# Mutating a minibinder against a bacterial OsmC family protein

The target is a bacterial OsmC family protein.

Target sequence: MSDIETRVSWQQGMAFEVELDGFKLTIDADPQFGGEGRGPKPKGLTLASLAGCTAMDVQAILGKMRVETTAFHVDAAAELTEEHPKRFVSATLRYYFEGEDLPLPKLRRAVMLSEERYCGVRATLAPSVDIRSEIYVNGERMPGVNEEPASTTPTPTASSAPSSAAPS

Starting binder: QEEISEFDRDGDLFFEYGGDFIIVFKKKAEKNWLYYEVEAFNKNGEIKRFYIRLPKDATPKEIVEAVKEALKQQ

Here is the predicted structure of the unmutated complex.
């Protein structure tokens, strides 16, 4: 039994129709591979799915924390390998919060909860993609979010802070 | 009175208690027990974490009350 299903059907040229969750969208290839701009490229959807999953986590958690923003968005950018298969090497998520007197500790915690526990897309990609996060409040970049690739085997032990969380 | 607010992600619980924001993470099942990680997050961003274990048949209300009792001892 499958929890999620999709159908991707050839239409014309390099364009395909995606059926997902009762919705339809068209995907297409780069022009150099015969694409005609009829929809986004598949790898872009992977990146949008990452940004969307964590954005929804953060929005829900802020609601539980009774934090109200006047605006919120997540930008995502990724780098690919130069050689085939051209996979994601890294991705940066930039969380932009706007509002008055926003509580930075709560914003940071909401982002970290998504990263550490709730974002299934991040969890799926993280074994092979170095995912970094940045927080902006009213246009100003905040310190304290992981800006460097997460390492599963830290080289120097003196600079590594142990995680206080038990295994999930 | 405090309201219990549930975040439906595999049994995690969210509520306010004593001015802190409390998160109860369902962690690990063993035999007749479930282990929970409790996180208390105050206004300054300081986090206290500890573990409790409860019988597998504990209801959400029983979990919240056990967590509140444990928090009094912190």
């Amino acid at each position: 039994m499958s929890d999620i299903e999709t159908r991707v059907s050839w239409q014309q040229g390099m364009a395909f129709e995606v059926e997902l969750d009762g919705f339809k969208l068209t995907i297409d290839a780069d022009p150099q591979f015969g694409g005609e701009g009829r929809g986004p490229k598949p790898k872009g959807l992977t990146l949008a799915s990452l940004a969307g999953c964590t954005a929804m986590d953060v929005q829900a958690i802020l609601g539980k924390m009774r934090v109200e923003t006047t605006a919120f968005h997540v930008d995502a950018a990724a780098e690919l390998t130069e050689e085939h298969p051209k996979r994601f090497v890294s991705a940066t998520l930039r969380y932009y919060f706007e509002g008055e007197d926003l509580p930075l500790p709560k914003l940071r915690r909401a982002v970290m909860l998504s990263e550490e526990r709730y974002c299934g897309v991040r969890a799926t990609l993280a074994p092979s993609v170095d995912i970094r996060s940045e927080i902006y409040v009213n246009g100003e970049r905040m310190p304290g979010v992981n800006e460097e690739p997460a390492s599963t085997t830290p080289t120097p032990t003196a600079s590594s802070a142990p995680s206080s969380a038990a295994p999930s | 009175q405090e309201e219990i607010s549930e975040f439906d992600r595999d049994g995690d619980l969210f509520f306010e208690y004593g001015g802190d924001f409390i998160i109860v993470f369902k962690k690990k099942a063993e035999k007749n027990w479930l282990y929970y990680e409790v996180e208390a997050f105050n206004k300054n961003g300081e986090i206290k974490r500890f573990y409790i274990r409860l019988p597998k048949d504990a209801t959400p209300k029983e979990i919240v009350e056990a967590v509140k009792e444990a928090l009094k001892q912190q």

Every structure and binding outcome here is predicted by computation, and none is measured.

## 1. D12Q/G45R

Binder Asp12, in a loop, forms a salt bridge with target Arg117 and a hydrogen bond with target Tyr118. Binder Gly45 grazes target Pro105. Relative to the running best, here the starting binder, D12Q/G45R seems to strongly disfavor complex formation. No reliable pose emerges. Glutamine lacks the charge for a salt bridge, and arginine adds positive charge near a basic stretch of the target, so either could be responsible.

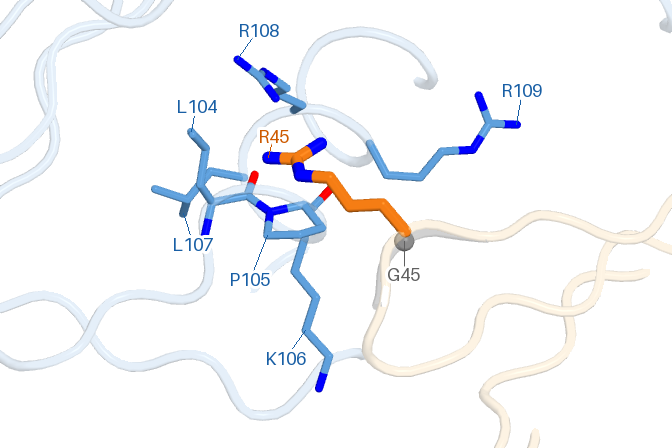
G45R near target Pro105, Lys106, Arg108 and Arg109, with the old side chain gray, the new one orange and target residues blue. Dashes in these pictures mark polar contacts in a single prediction; some don't hold up in repeat predictions, and the text doesn't count them.

## 2. K27E/E39S/G45L/Y51K

Binder Lys27 lies near the like-charged target Arg117, and Glu39 pairs with target Arg109. Gly45 brushes target Pro105, while Tyr51 packs against target Ala166 and hydrogen-bonds to its backbone. Together, these changes sharply decrease the predicted affinity. The mutant cannot be placed with confidence. Losing the Glu39 salt bridge is a plausible cause, but the four effects cannot be separated.

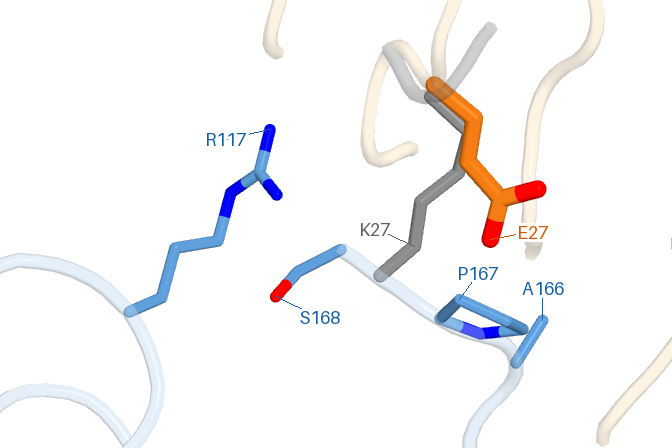
K27E with target Arg117, Ala166, Pro167 and Ser168.

## 3. F21D/F41Y

Binder Phe21, on the second strand, rests against target Lys64 and Met65. Phe41, on the third, covers target Pro105, Lys106 and Arg109. F21D/F41Y likely disfavors complex formation, and the starting binder stays in place. The mutant's pose is uncertain. Both mutations add polarity where a ring meets methionine, proline or the hydrocarbon stems of basic side chains, which may spoil the packing.

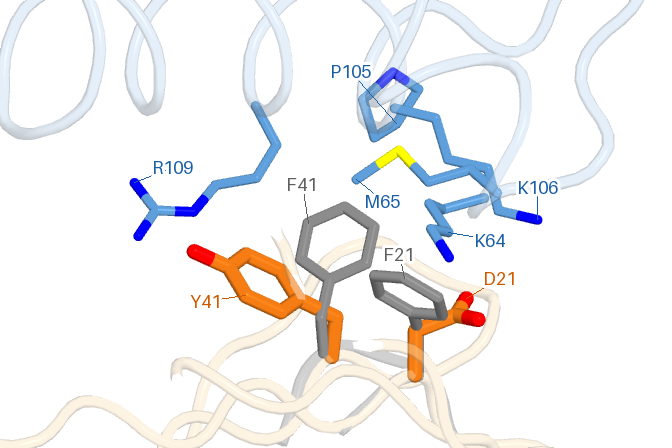
F21D and F41Y with target Lys64, Met65, Pro105, Lys106 and Arg109.

## 4. E6R/K27E

Binder Glu6, in the first helix, makes only glancing contact with target Lys64, and Lys27 sits near target Arg117. The predicted affinity of E6R/K27E is improved, and it becomes the running best. The pose shifts, with Glu27 forming a salt bridge to Arg117 while Arg6 still just grazes Lys64. Turning repulsion into attraction is the likeliest explanation, although neither mutation is tested alone. The result also suggests that mutant 2 suffers from its other mutations.

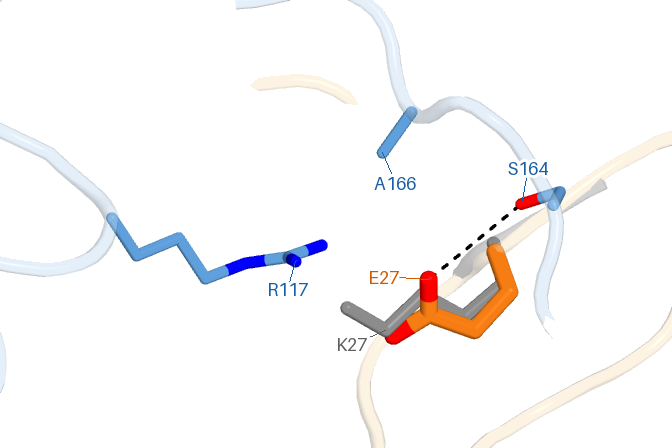
K27E with target Arg117, Ser164 and Ala166.

## 5. F14D/E39Q

Binder Phe14, on the first strand, packs against target Lys64 and Tyr118, and Glu39 pairs with target Arg109. The predicted effect of F14D/E39Q is that binding gets much weaker. No dependable pose is found. Aspartate cannot supply a ring's nonpolar surface, and glutamine keeps the shape of glutamate without its charge, so two interactions are probably lost at once.

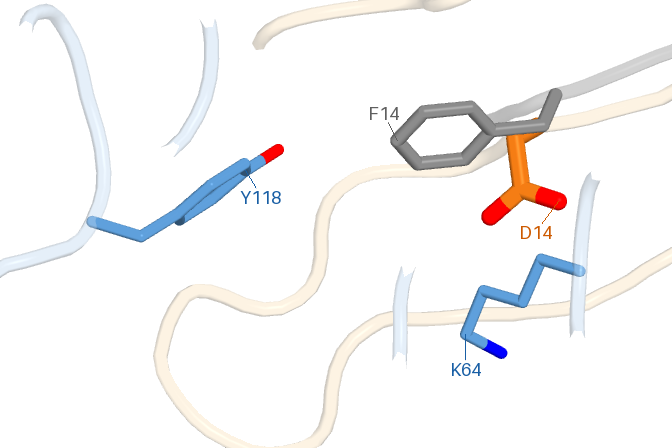
F14D with target Lys64 and Tyr118.

## 6. D12I/F25Y

Binder Asp12 pairs with target Arg117 and both hydrogen-bonds to and packs against target Tyr118. Phe25, on the second strand, lies against target Leu113 and Arg117. Relative to the running best, D12I/F25Y seems to disfavor complex formation heavily. The prediction settles on no convincing pose. Isoleucine can make neither of aspartate's polar interactions, and the tyrosine hydroxyl may be poorly accommodated near Leu113.

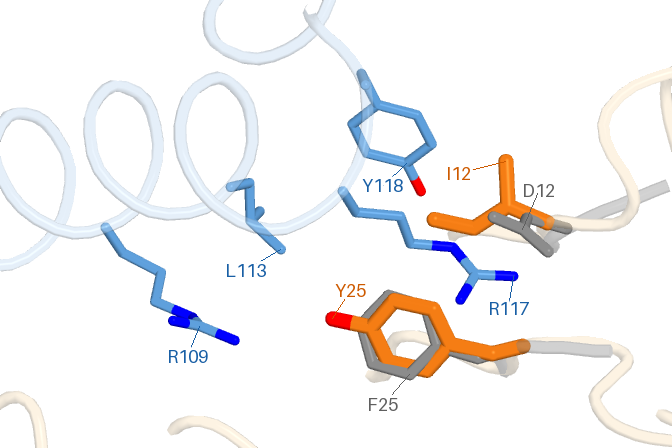
D12I and F25Y with target Arg109, Leu113, Arg117 and Tyr118.

## 7. E16R/N44G

Binder Glu16, on the first strand, packs against target Arg66 and forms a salt bridge with it. Asn44, in a loop, skims target Pro105. The E16R/N44G change decreases the binder's modelled affinity. Arg16 still touches Arg66, but the like charges probably repel, and Gly44 makes no lasting contact. Binder Ser5 gains a hydrogen bond to target Lys64, while Phe41 loses target Pro105 and Ile47 loses target Arg109.

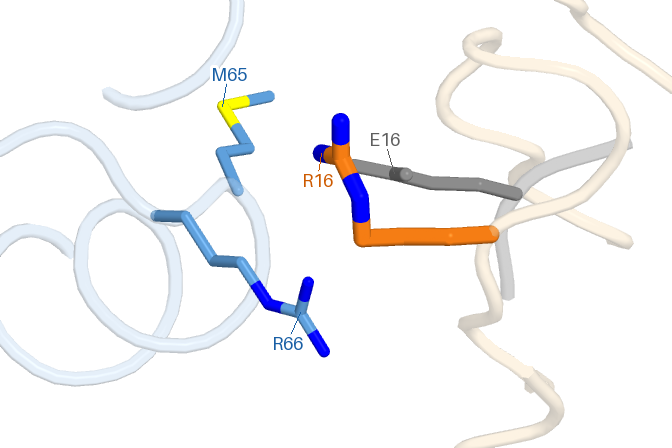
E16R with target Met65 and Arg66.

## 8. F14L/K26R

Binder Phe14 touches target Lys64 and Tyr118, and Lys26 makes a backbone hydrogen bond with target Arg117. F14L/K26R likely disfavors complex formation. Leu14 keeps Lys64 but loses Tyr118, perhaps because it is smaller than the ring. Arg26 loses the hydrogen bond and only brushes Arg117, showing that even a backbone contact can vanish in a conservative mutant. Binder Ile47 again leaves target Arg109.

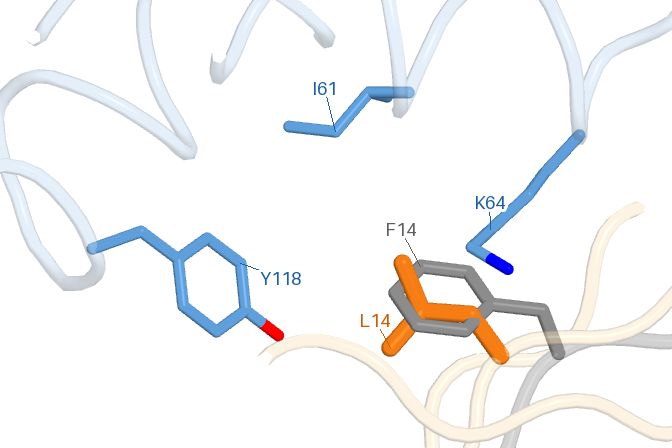
F14L with target Ile61, Lys64 and Tyr118.

## 9. E16D/K28E/Y35L/F41Y

Binder Glu16 pairs with and packs against target Arg66, and Phe41 spans target Pro105, Lys106 and Arg109. Binder Lys28 and Tyr35 have no stable target contacts. The predicted affinity of this mutant is compromised.

In a shifted pose, Asp16 keeps the salt bridge without the packing. Tyr41 hydrogen-bonds to and packs against Arg109 but gives up Pro105 and Lys106. Glu28 and Leu35 remain out of contact, binder Phe14 gains target Leu113, and Ile47 loses Arg109. The new hydrogen bond may not repay the lost packing.

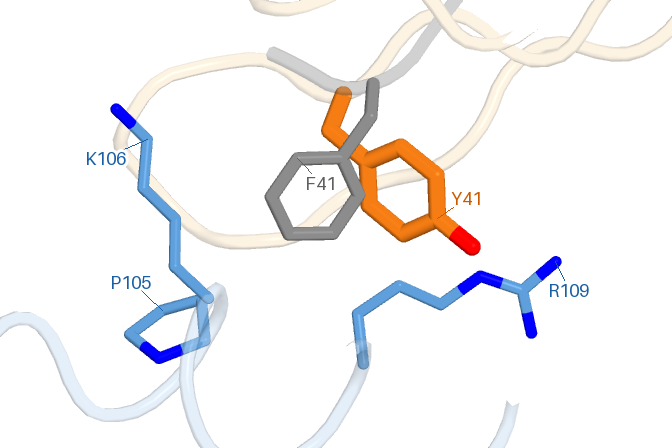
F41Y with target Pro105, Lys106 and Arg109.

## 10. R9M/F21P/I47W/F50L

Binder Phe21 rests on target Lys64 and Met65, and Ile47, on the fourth strand, touches target Arg109. Binder Arg9 and Phe50 make no regular contact. With these four mutations, binding is predicted to get far weaker. The mutant has no trustworthy pose. Proline removes the ring and lacks the backbone NH used in strand pairing, so it may disturb both interface and fold, though the other mutations could contribute.

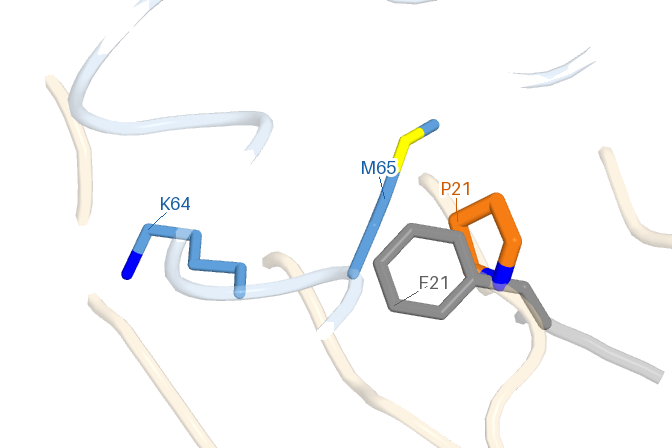
F21P with target Lys64 and Met65.

## 11. E3T/D10Y/F25L/F41M

Binder Glu3 forms a salt bridge with target Arg66, while Asp10, in a loop, has no steady partner. Phe25 touches target Leu113 and Arg117, and Phe41 covers target Pro105, Lys106 and Arg109. Relative to the running best, this mutant seems to favor complex formation, and all four mutations are carried forward.

Tyr10 packs against target Tyr118 and hydrogen-bonds to its backbone, and Thr3 packs against Arg66. Leu25 and Met41 keep their predecessors' partners, so neither position appears to need a ring. As the pose shifts, binder Phe14 gains Leu113 and Phe21 gains Lys106, while Ile23 loses Leu113 and Ile47 loses Arg109. The added contact with Tyr118 may help, but no mutation can be credited individually.

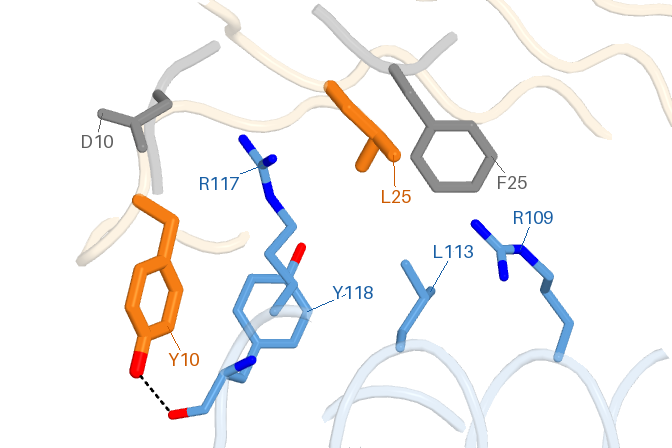
D10Y and F25L with target Arg109, Leu113, Arg117 and Tyr118.

## 12. I4E/D8N

Neither binder Ile4, in the first helix, nor Asp8, in the following loop, touches the target consistently. The I4E/D8N change increases the predicted affinity, giving a new running best.

Asn8 hydrogen-bonds to target Tyr118, while Glu4 stays out of contact. The pose shifts again: binder Ser5 and Phe7 gain backbone hydrogen bonds with target Lys64, and Glu16 gains a salt bridge with target Lys106. Phe7 gives up its packing against target Ile61 and Tyr118. The new polar network plausibly outweighs that loss.

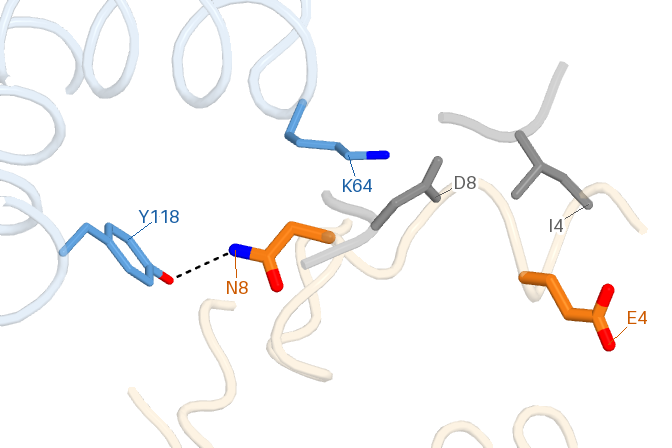
I4E and D8N with target Lys64 and Tyr118.

## 13. D20M/K43Y

Binder Asp20, on the second strand, has no lasting target contact, and Lys43, in a loop, just reaches target Pro105. The D20M/K43Y pair likely disfavors complex formation by a wide margin.

Neither new residue holds a contact, yet the pose moves. Binder Ser5 and Phe7 lose their hydrogen bonds with target Lys64, and Asn8 loses its bond with target Tyr118. Instead, binder Glu4 pairs with Lys64, Phe21 packs against it, and Phe7 meets target Ala60. The broken network may account for the decline, but the contacts do not explain why it breaks.

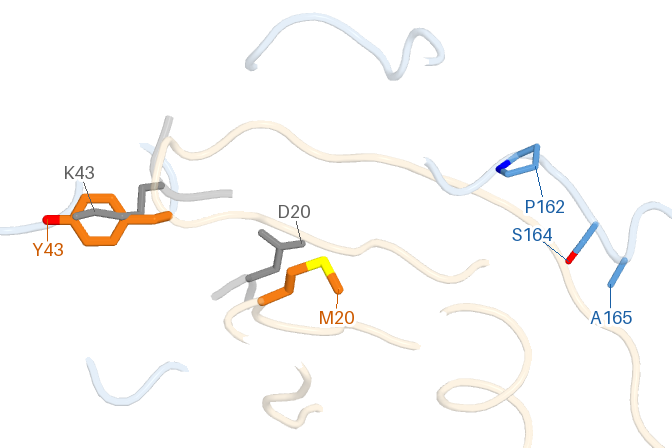
D20M and K43Y with target Pro162, Ser164 and Ala165.

## 14. Y10F/R49Q

In the current pose, binder Tyr10 only packs against target Tyr118, and Arg49, on the fourth strand, lies near the like-charged target Arg109. The predicted affinity of Y10F/R49Q is essentially unaltered, so the running best is retained. Phe10 preserves the packing, suggesting that the hydroxyl is dispensable. Gln49 makes no steady contact, and removing this repulsion without forming a salt bridge brings no evident gain.

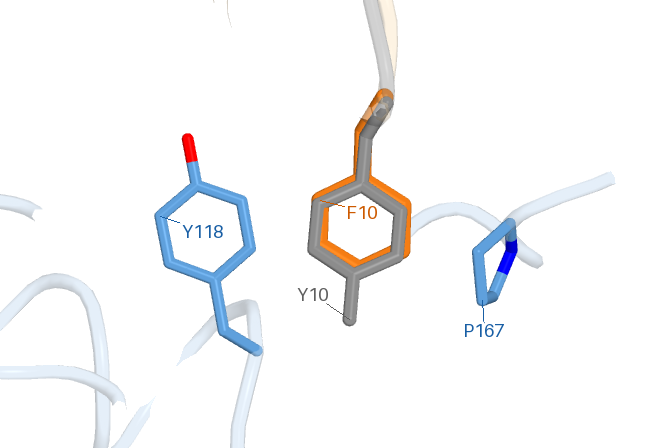
Y10F with target Tyr118 and Pro167.

## 15. D12A/E39N

Binder Asp12 engages target Arg117 and Tyr118, and Glu39 pairs with target Arg109. The expected effect of D12A/E39N is that binding gets much weaker. No credible pose remains. Both replacements are neutral, so the mutant probably suffers from losing its salt bridges to the two arginines.

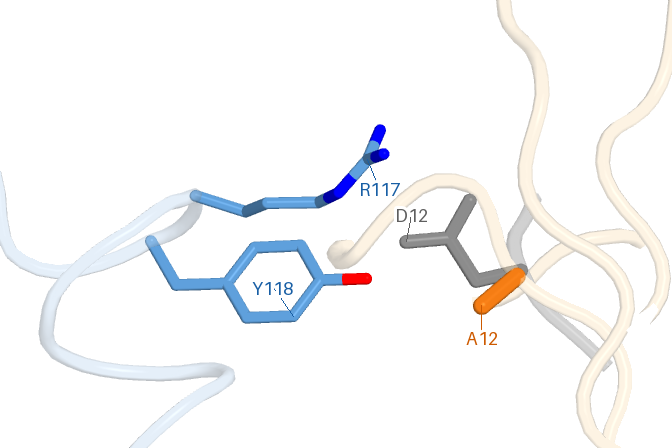
D12A with target Arg117 and Tyr118.

## What the target wants from a binder

The best design overall is mutant 12, which carries E3T/I4E/E6R/D8N/D10Y/F25L/K27E/F41M. Its interface is modelled with confidence, and its predicted binding is far better than that of the starting binder.

Final binder: QETESRFNRYGDLFFEYGGDFIIVLKEKAEKNWLYYEVEAMNKNGEIKRFYIRLPKDATPKEIVEAVKEALKQQ

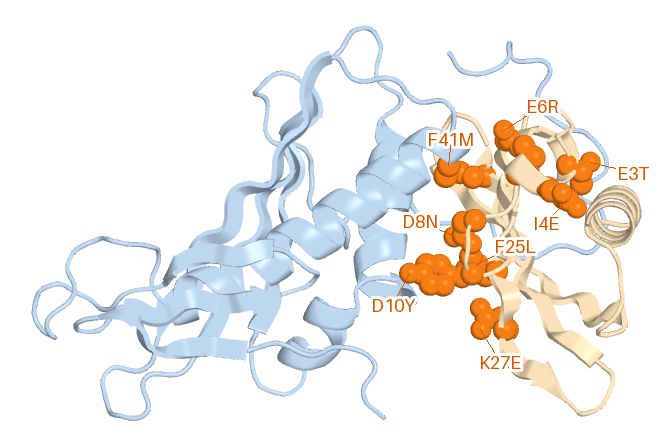
The final complex, with the target pale blue, the binder pale orange and side chains that differ from the start as orange spheres.

The predictions favor acidic side chains facing the target's basic, helical surface. Binder Asp12 and Glu27 pair with target Arg117, Glu39 with Arg109, and Glu16 with Lys106. Every mutant that replaces Asp12 or Glu39 fares far worse, although each carries other mutations too.

They also favor nonpolar packing among these charges. Binder Phe14 meets target Lys64 and Leu113, and Phe21 meets Met65 and Lys106. Binder Ile23 and Leu25 share target Leu113, and Met41 covers Pro105, Lys106 and Arg109. At binder position 10, either tyrosine or phenylalanine serves against target Tyr118. Hydrogen bonds complete the interface, linking binder Asn8 and Asp12 to target Tyr118, with backbone bonds joining binder Ser5 and Phe7 to Lys64 and Lys26 to Arg117.

On this evidence, all from combined mutations, the predictions argue against neutralizing binder positions 12 and 39, making position 16 positive, replacing the rings at 14 and 21, or placing tyrosine at 25 or 41. Peripheral positions such as 20 and 43 also call for care, since changes there can move the whole modelled pose.